# Antibody Fv variants against a bacterial DUF2007 domain-containing protein

Target, the DUF2007 domain-containing protein: MELVTIFRAFNAVEAQLVRSRLDAANFHAVVTHELSALSMDGYALAVGGILVQVPAEEASEAKEFLKASDEPQA

Starting Fv: VH: QVQLVQSGAEVKKPGASVKVSCKAFGYTFTDGVIHWVRQAPGQGLEWVGWINPNTGVTNYAQKFQGRVTMTRDTSISTAYMELSRLRSDDTAVYYCARFIRKKHGFDIWGQGTMVTVSS VL: DIQMTQSPSSVSASVGDRVTIACRASESVSNYLNWYQQRPGKAPQLLIYAATNLESGVPSRFSGSGSGTDFTLTINSLQPEDFATYYCQQVLQLPLTFGGGTKLEIK

Predicted starting complex, target first:
């Protein structure tokens, strides 16, 4: 099942709120940390943010659903 | 035939706990989210919370946070709601219902479990 | 929280009548609004989802309309089995919230 990003969160709290709302509505949402291939001296940099993804077949519906609801923050 | 079957009526004293079961038939138990809704006698419907039967992840309405626990056992296709420190205003019929994405709604409801809390 | 207000709270009608029930949301819920029918002593049953879509097996005399904040359930040519309580529910935001219900009684 191919996963598609439908929301990019600024932080982990926002990502979990979005995932929880999707989960409650029977979407198959997962939170993925998008890390760059670059790591600097033992530190992992979270480049590209925190992604909320769903199966491709759910993506259009999930985006409409999130757009209709007021997102917790911008 | 798709259905949710709940455990029988309960009579409890204030301060006790109750655990209501909700068994799924006729569909894959992990293909829907189980929500719990209650209805006090002569009153409307009040949402309690949900559990994802696949992951076990839960979320509870703020009013019930700290007193409700939702669990499931996928081997017997059963969800549970436990409400502790009961008080008289917890007297209600408790329903489980399946929420499905394609309808954005509760297409199947359990028959309800009457929980009576009295001295 | 999104508050759902139904009106009227009760209505008396005769078999064959047309009845309209209103539901108002305190903020937009787009089309994420459902209607349920609850017969005395029974669990609610899904009647209409996404504001306008009839659930499988629901007679065509039922219809739903509206979007945003104002929604209507209409029952054309009431039948004896339609005397029940009707609830609207928004399913956009947690906590999920129901209208107060409209009790439809036989006149």
């Amino acid at each position: 099942m191919e996963l598609v990003t439908i929301f990019r969160a600024f932080n982990a709290v926002e990502a979990q709120l979005v995932r929880s709302r999707l989960d409650a509505a029977n979407f198959h949402a997962v939170v993925t940390h998008e890390l760059s291939a670059l790591s600097m001296d033992g530190y992992a940099l979270a480049v590209g943010g925190i992604l909320v993804q769903v199966p491709a077949e759910e993506a259009s519906e999930a985006k409409e659903f999130l757009k209709a609801s007021d997102e917790p923050q911008a | 035939q798709v259905q949710l079957v709940q455990s029988g009526a309960e009579v409890k004293k204030p301060g006790a706990s109750v655990k209501v079961s909700c068994k799924a038939f006729g569909y894959t138990f992990t293909d829907g989210v189980i929500h719990w809704v209650r209805q006090a006698p002569g009153q409307g419907l009040e949402w309690v919370g949900w559990i994802n039967p696949n992951t076990g992840v839960t979320n509870y309405a703020q009013k019930f946070q700290g007193r409700v626990t939702m669990t499931r056992d996928t081997s017997i296709s059963t969800a549970y709601m436990e409400l502790s420190r009961l008080r008289s205003d917890d007297t209600a019929v408790y329903y489980c219902a399946r929420f499905i994405r394609k309808k954005h709604g509760f297409d199947i409801w359990g028959q309800g479990t009457m929980v009576t809390v009295s001295s | 929280d999104i508050q759902m207000t139904q009106s009227p709270s009760s209505v008396s009608a005769s078999v064959g009548d047309r009845v309209t029930i209103a539901c108002r949301a305190s903020e937009s819920v787009s089309n994420y609004l459902n209607w349920y029918q609850q017969r005395p002593g029974k669990a609610p049953q899904l009647l209409i989802y996404a504001a306008t879509n009839l659930e499988s097996g629901v007679p065509s005399r039922f219809s739903g309309s509206g979007s945003g904040t104002d929604f209507t359930l209409t029952i054309n040519s009431l039948q004896p089995e339609d005397f029940a309580t009707y609830y609207c529910q928004q399913v956009l935001q947690l906590p999920l919230t129901f209208g107060g219900g409209t009790k439809l009684e036989i006149k």

The site comprised two helical stretches of the target, around Arg19–Ala25 and Glu58–Ser69, and the loops following them, including Asn26 and Phe27. All structures and effects on binding were a model's estimates, and none was measured. Antibody residues are labelled heavy or light and numbered sequentially along each chain. Each mutant was made from, and compared with, the best design so far, called the incumbent.

## The CDR3 loops and heavy His35

Heavy R101M replaced an arginine that formed salt bridges with target Glu58 and Glu61, lay against Asn26 and Phe27, and hydrogen-bonded to Asn26 through its backbone. Predicted target binding was greatly diminished. No reliable pose emerged, probably because neutral methionine cannot pair with the glutamates.

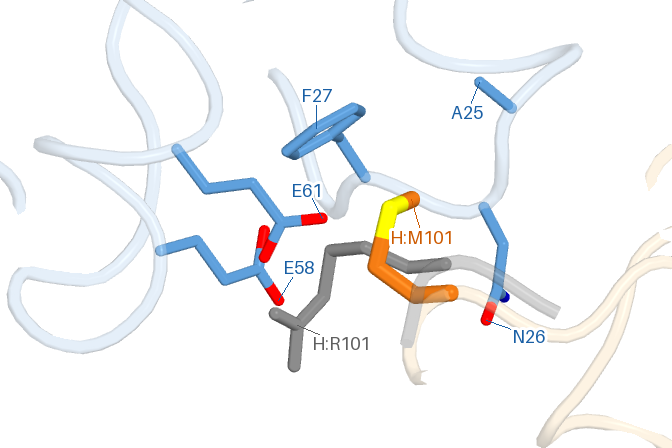
Heavy R101M near target Glu58 and Glu61, overlaid on the incumbent's pose, with the old side chain gray, the new one orange and target residues blue. In every panel, a dashed line is a polar contact in that particular model; only those that persist from model to model count as bonds in the text.

Light V91M+Q93D changed a valine whose backbone hydrogen-bonded to target Arg21 and a glutamine that grazed Arg21 and Ser69. In computed binding, this mutant was severely impaired. Its placement was uncertain, and either the added bulk or the new charge could have been responsible.

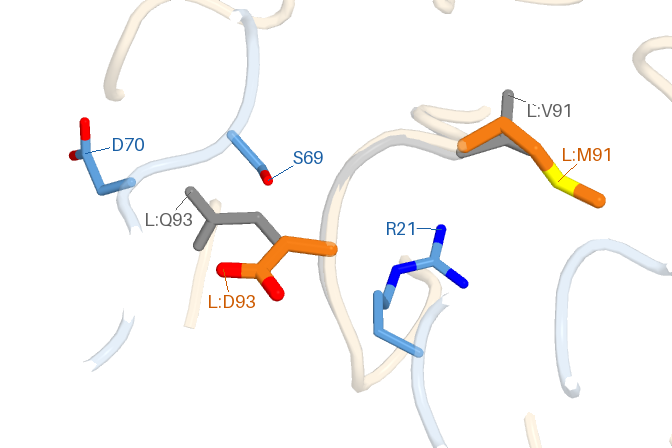
Light V91M+Q93D, overlaid near target Arg21, Ser69 and Asp70.

Heavy F99Y + light L92V altered a phenylalanine resting on target Ala25 and a leucine that contacted Phe65, Ala68 and Ser69 while its backbone bonded to Arg21. Once both changes were made, the modelled interaction was badly undermined. No contacts could be assigned, and this mutant could not separate the added hydroxyl from the shortened side chain.

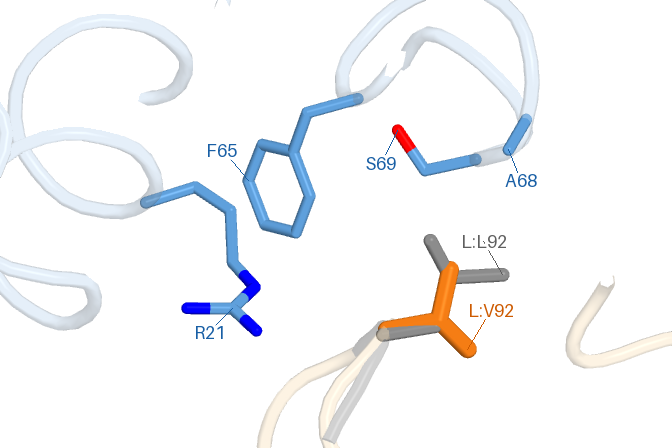
Light L92V, overlaid near target Arg21, Phe65, Ala68 and Ser69.

Heavy H104F+F106V replaced a histidine lying against target Phe65 and a phenylalanine with no steady target contact. With this pair, engagement was predicted to be much weaker. The pose was unresolved; losing histidine's polarity or phenylalanine's internal support might have disturbed CDR-H3.

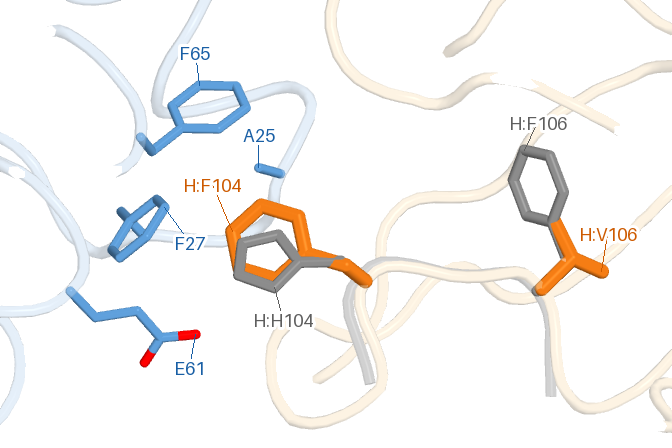
Heavy H104F+F106V near target Ala25, Phe27, Glu61 and Phe65.

Heavy H35M removed a CDR-H1 histidine that touched target Ala24 and hydrogen-bonded to its backbone. Predicted binding fell sharply. The complex was poorly defined, plausibly because methionine's side chain cannot donate that hydrogen bond.

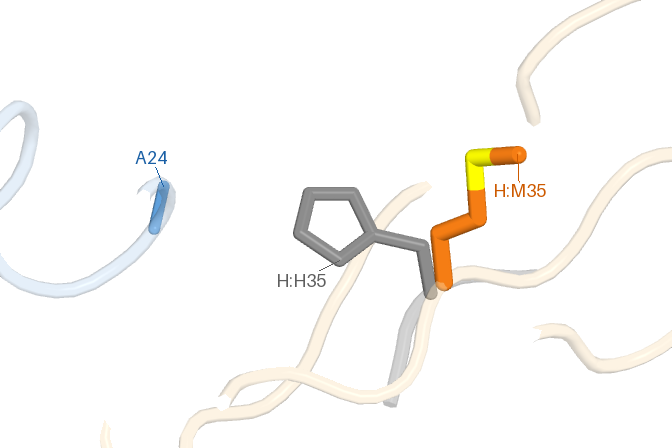
Heavy H35M, overlaid near target Ala24.

Light L92V, now alone, shortened the leucine that met target Phe65, Ala68 and Ser69. In modelled binding, the mutant was strongly impaired, and it had no dependable pose. This change was therefore damaging by itself, perhaps because a short, beta-branched side chain could not reach across the helix surface.

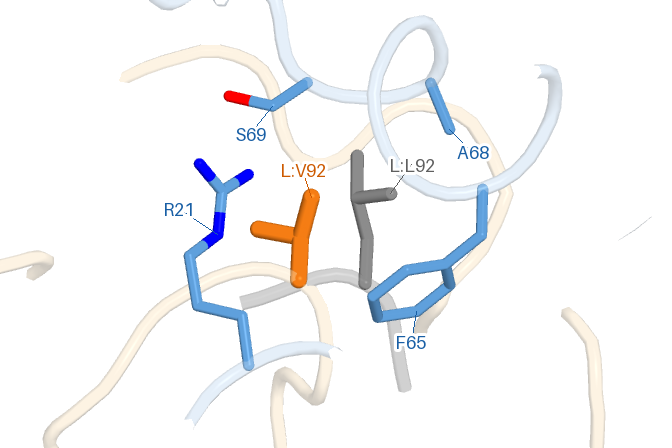
Light L92V near target Arg21, Phe65, Ala68 and Ser69.

Heavy I100T+R101K changed an isoleucine that brushed target Ala25 and Asn26, along with the arginine bridging Glu58 and Glu61. Once these were made, the predicted interaction was greatly weakened, leaving the contacts unclear. Keeping the positive charge was not enough here: lysine may have lacked arginine's reach and bonding geometry, or threonine may have altered the loop.

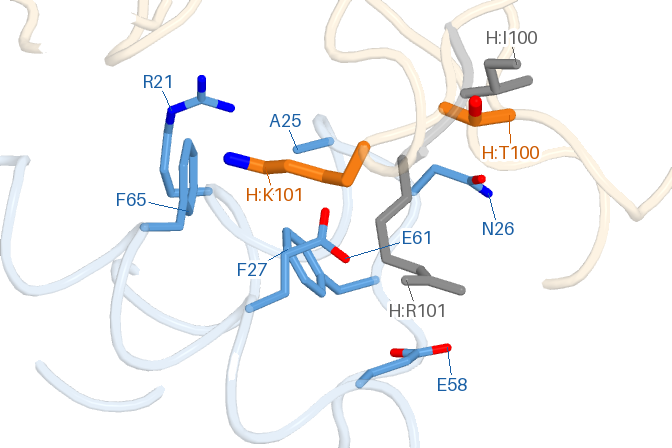
Heavy I100T+R101K, overlaid near target Asn26, Phe27, Glu58 and Glu61.

## The flanking loops and heavy Ile100

Heavy N59H replaced a CDR-H2 asparagine that only just reached target Ser20. With histidine there, engagement was expected to be far poorer. The Fv could not be placed reliably, a result that so marginal a contact did not explain.

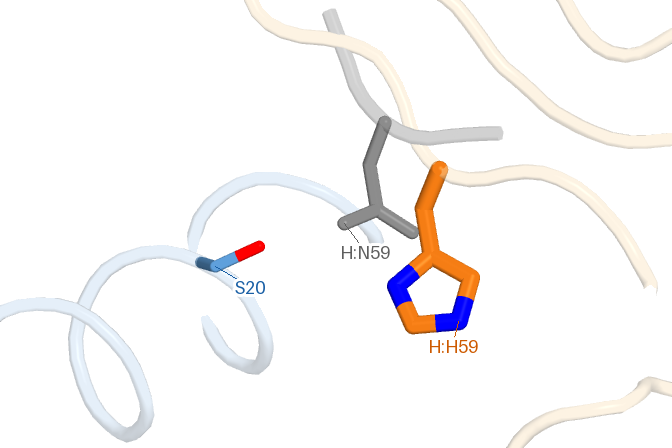
Heavy N59H near target Ser20.

Light S30D changed a CDR-L1 serine that skimmed target Ala68. Computed target binding was greatly diminished. No clear pose resulted, though repulsion from this acidic region of the target, which includes Glu64 and Asp70, was a possible cause.

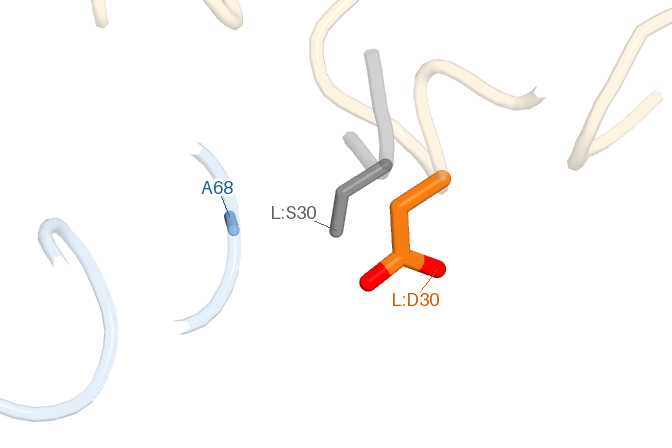
Light S30D near target Ala68.

Heavy I100P replaced the isoleucine at the edge of target Ala25 and Asn26. In predicted binding, the mutant was severely impaired. Its contacts were undetermined, but proline's restricted backbone might have misaligned the neighbouring heavy Phe99 and Arg101.

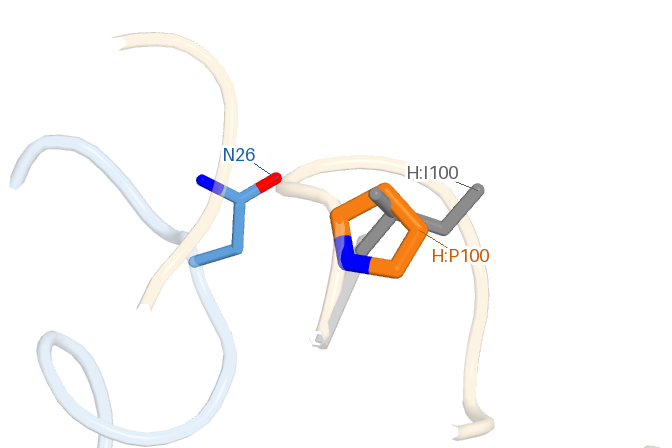
Heavy I100P, overlaid near target Asn26.

Light Y32V removed a tyrosine that covered target Phe65 and Ala68 and hydrogen-bonded to the Phe65 backbone. Once it was gone, the modelled interaction was heavily undermined. The pose became uncertain, presumably because valine offered neither the broad ring nor the hydroxyl.

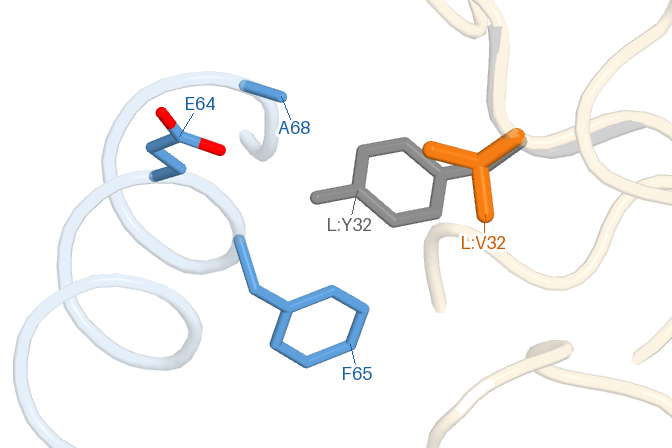
Light Y32V, overlaid near target Glu64, Phe65 and Ala68.

Heavy V57I enlarged a CDR-H2 valine in glancing contact with target Arg19 and Asp23. With isoleucine, engagement was predicted to be enhanced, and this mutant replaced the starting Fv as the incumbent. The same faint contacts remained, so they offered no clear explanation.

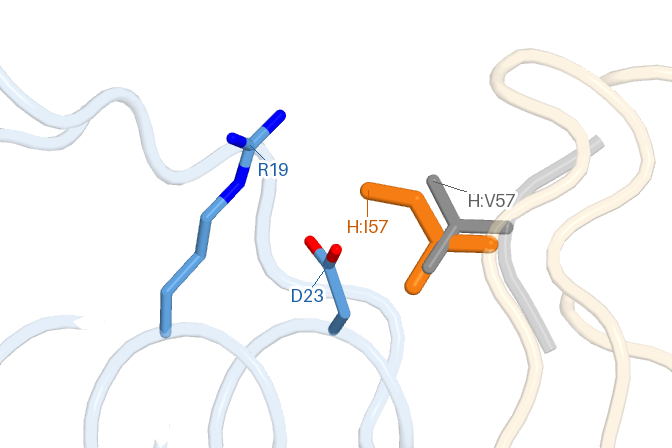
Heavy V57I near target Arg19 and Asp23.

## Ring contacts in CDR-H3

Heavy H104F + light L92V altered two residues that both leaned on target Phe65, the leucine also meeting Arg21, Ala68 and Ser69. Predicted binding dropped steeply, and no trustworthy pose was found. The more hydrophobic ring evidently did not compensate for the shortened leucine.

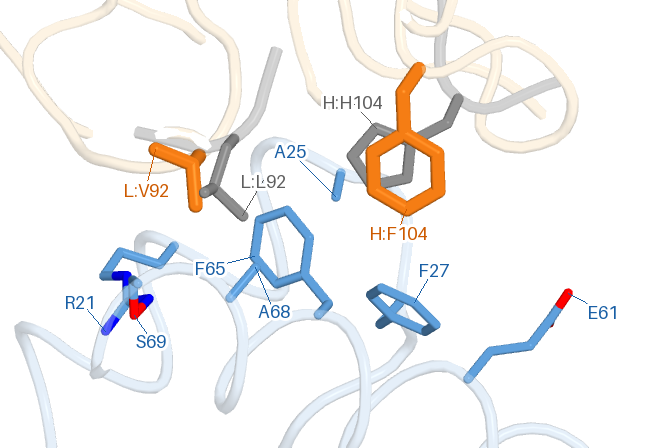
Heavy H104F + light L92V near target Arg21, Phe27, Phe65 and Ala68.

Heavy F99W+I100H changed the phenylalanine on target Ala25 and the isoleucine that now grazed only Asn26. In computed binding, this mutant was far worse. Its geometry was unresolved; tryptophan may have been too large for the space over the alanine, although the histidine could also have contributed.

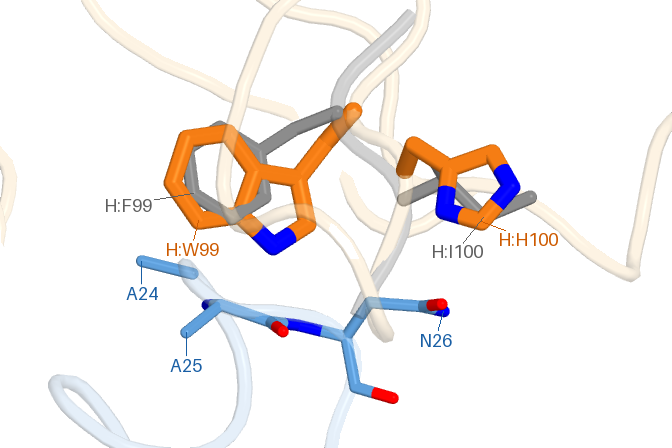
Heavy F99W+I100H, overlaid near target Ala24, Ala25 and Asn26.

## CDR-H2 and the CDR1 loops

Heavy N59Y + light N31K replaced two asparagines, the first brushing target Ser20 and the second lacking a steady contact. Once both changes were made, the predicted interaction was strengthened, and they joined heavy V57I in the incumbent. Heavy Tyr59 packed against target Ser20, as light Leu94 now did, and light Lys31 formed a salt bridge with target Glu64. Either the packing or the charge pairing could have accounted for the gain. Given the result with heavy N59H, simply placing a ring at that position appeared insufficient.

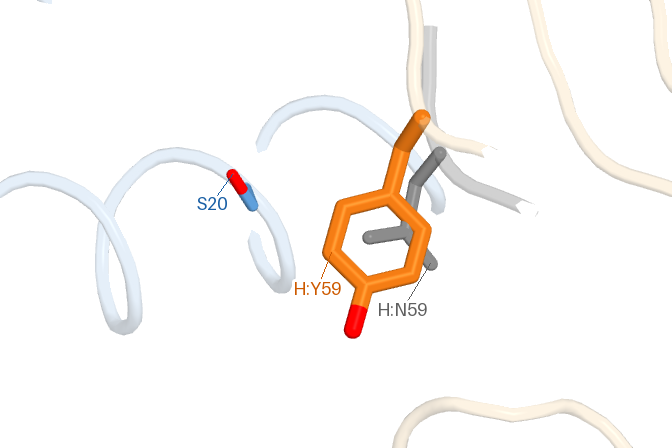
Heavy N59Y near target Ser20.

Heavy V33S changed a CDR-H1 valine that sat against target Asn26. With serine, engagement was predicted to be greatly impaired. Heavy Ser33 only skimmed target Ala24 and Asn26. Although heavy Asn52 gained a hydrogen bond to target Asp23, heavy His35 lost its packing against Ala24, and heavy Trp50 and Tyr59 lost theirs against Ser20. The valine's nonpolar bulk thus probably helped seat the surrounding residues on the helix.

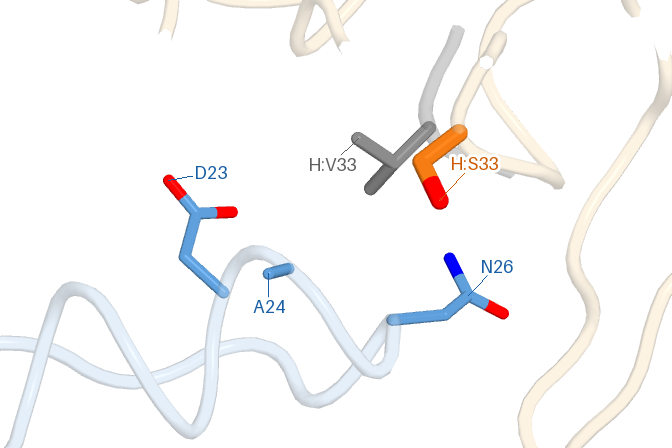
Heavy V33S near target Asp23, Ala24 and Asn26.

Heavy I57G+H104F removed the side chain bordering target Arg19 and Asp23 and replaced the histidine on Phe65. Once these were made, the modelled interaction was severely undermined, with no dependable pose. Glycine may have loosened CDR-H2. Heavy H104F was also suspect, since every mutant carrying it fared badly, but it was never tested alone.

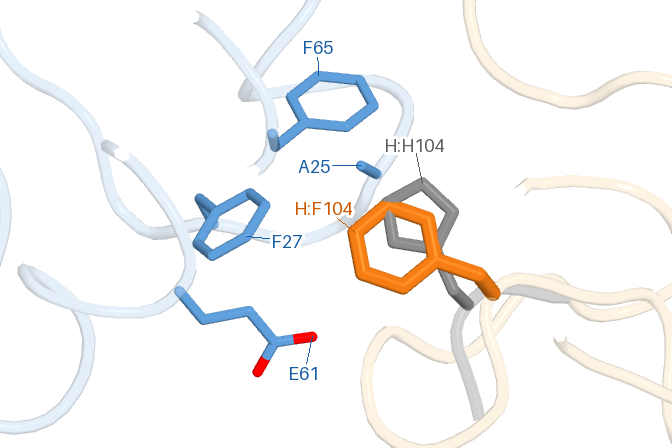
Heavy H104F near target Ala25, Phe27, Glu61 and Phe65.

Heavy I57Y replaced the same isoleucine, which scarcely reached target Arg19 and Asp23. Predicted target binding was enhanced, and the mutant became the incumbent. Heavy Tyr57 now lay against target Arg19. Its longer, flat side chain probably suited the arginine's extended surface, consistent with the progression from valine through isoleucine to tyrosine.

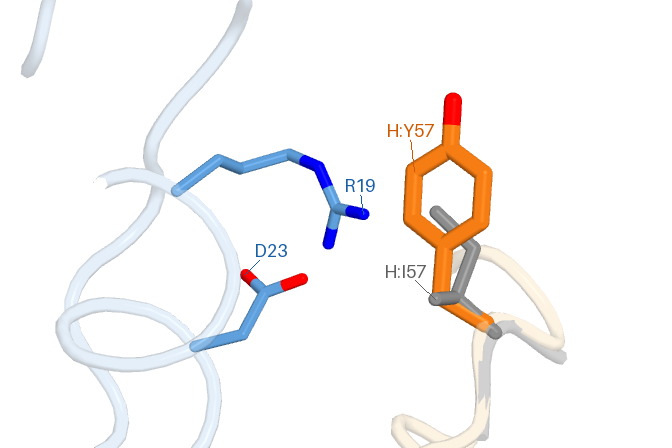
Heavy I57Y near target Arg19 and Asp23.

## The whole interface

The best design carried heavy V57Y + heavy N59Y + light N31K relative to the starting Fv. Its predicted binding was far better than that of the start, and its interface was modelled with moderate confidence.

Final Fv: VH: QVQLVQSGAEVKKPGASVKVSCKAFGYTFTDGVIHWVRQAPGQGLEWVGWINPNTGYTYYAQKFQGRVTMTRDTSISTAYMELSRLRSDDTAVYYCARFIRKKHGFDIWGQGTMVTVSS VL: DIQMTQSPSSVSASVGDRVTIACRASESVSKYLNWYQQRPGKAPQLLIYAATNLESGVPSRFSGSGSGTDFTLTINSLQPEDFATYYCQQVLQLPLTFGGGTKLEIK

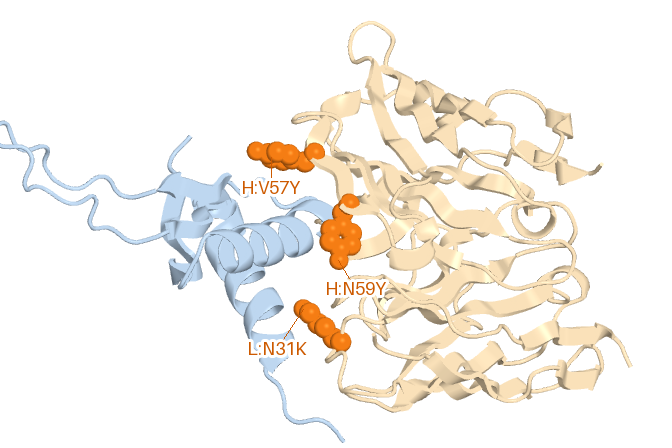
The final complex, with the target pale blue, the Fv pale orange and the side chains that differ from the start as orange spheres.

The predictions favored a closely fitted core. Along target Ser20–Asn26, this meant a small nonpolar heavy Val33, a hydrogen-bonding heavy His35, and aromatic heavy Trp50 and Phe99. Around target Phe65, it meant the rings of light Tyr32 and, less certainly, heavy His104, together with the full length of light Leu92. The target's glutamates were matched by positive side chains: arginine at heavy 101 for Glu58 and Glu61, and possibly lysine at light 31 for Glu64.

Predicted gains came where contact had been faint or absent, with tyrosine at heavy 57 and, in combination with light Lys31, at heavy 59. The predictions disfavored shortening core side chains, removing their polar bonds, and placing proline at heavy 100, histidine at heavy 59 or aspartate at light 30. Enlarging heavy Phe99 also fared poorly, though it was tried only alongside other changes.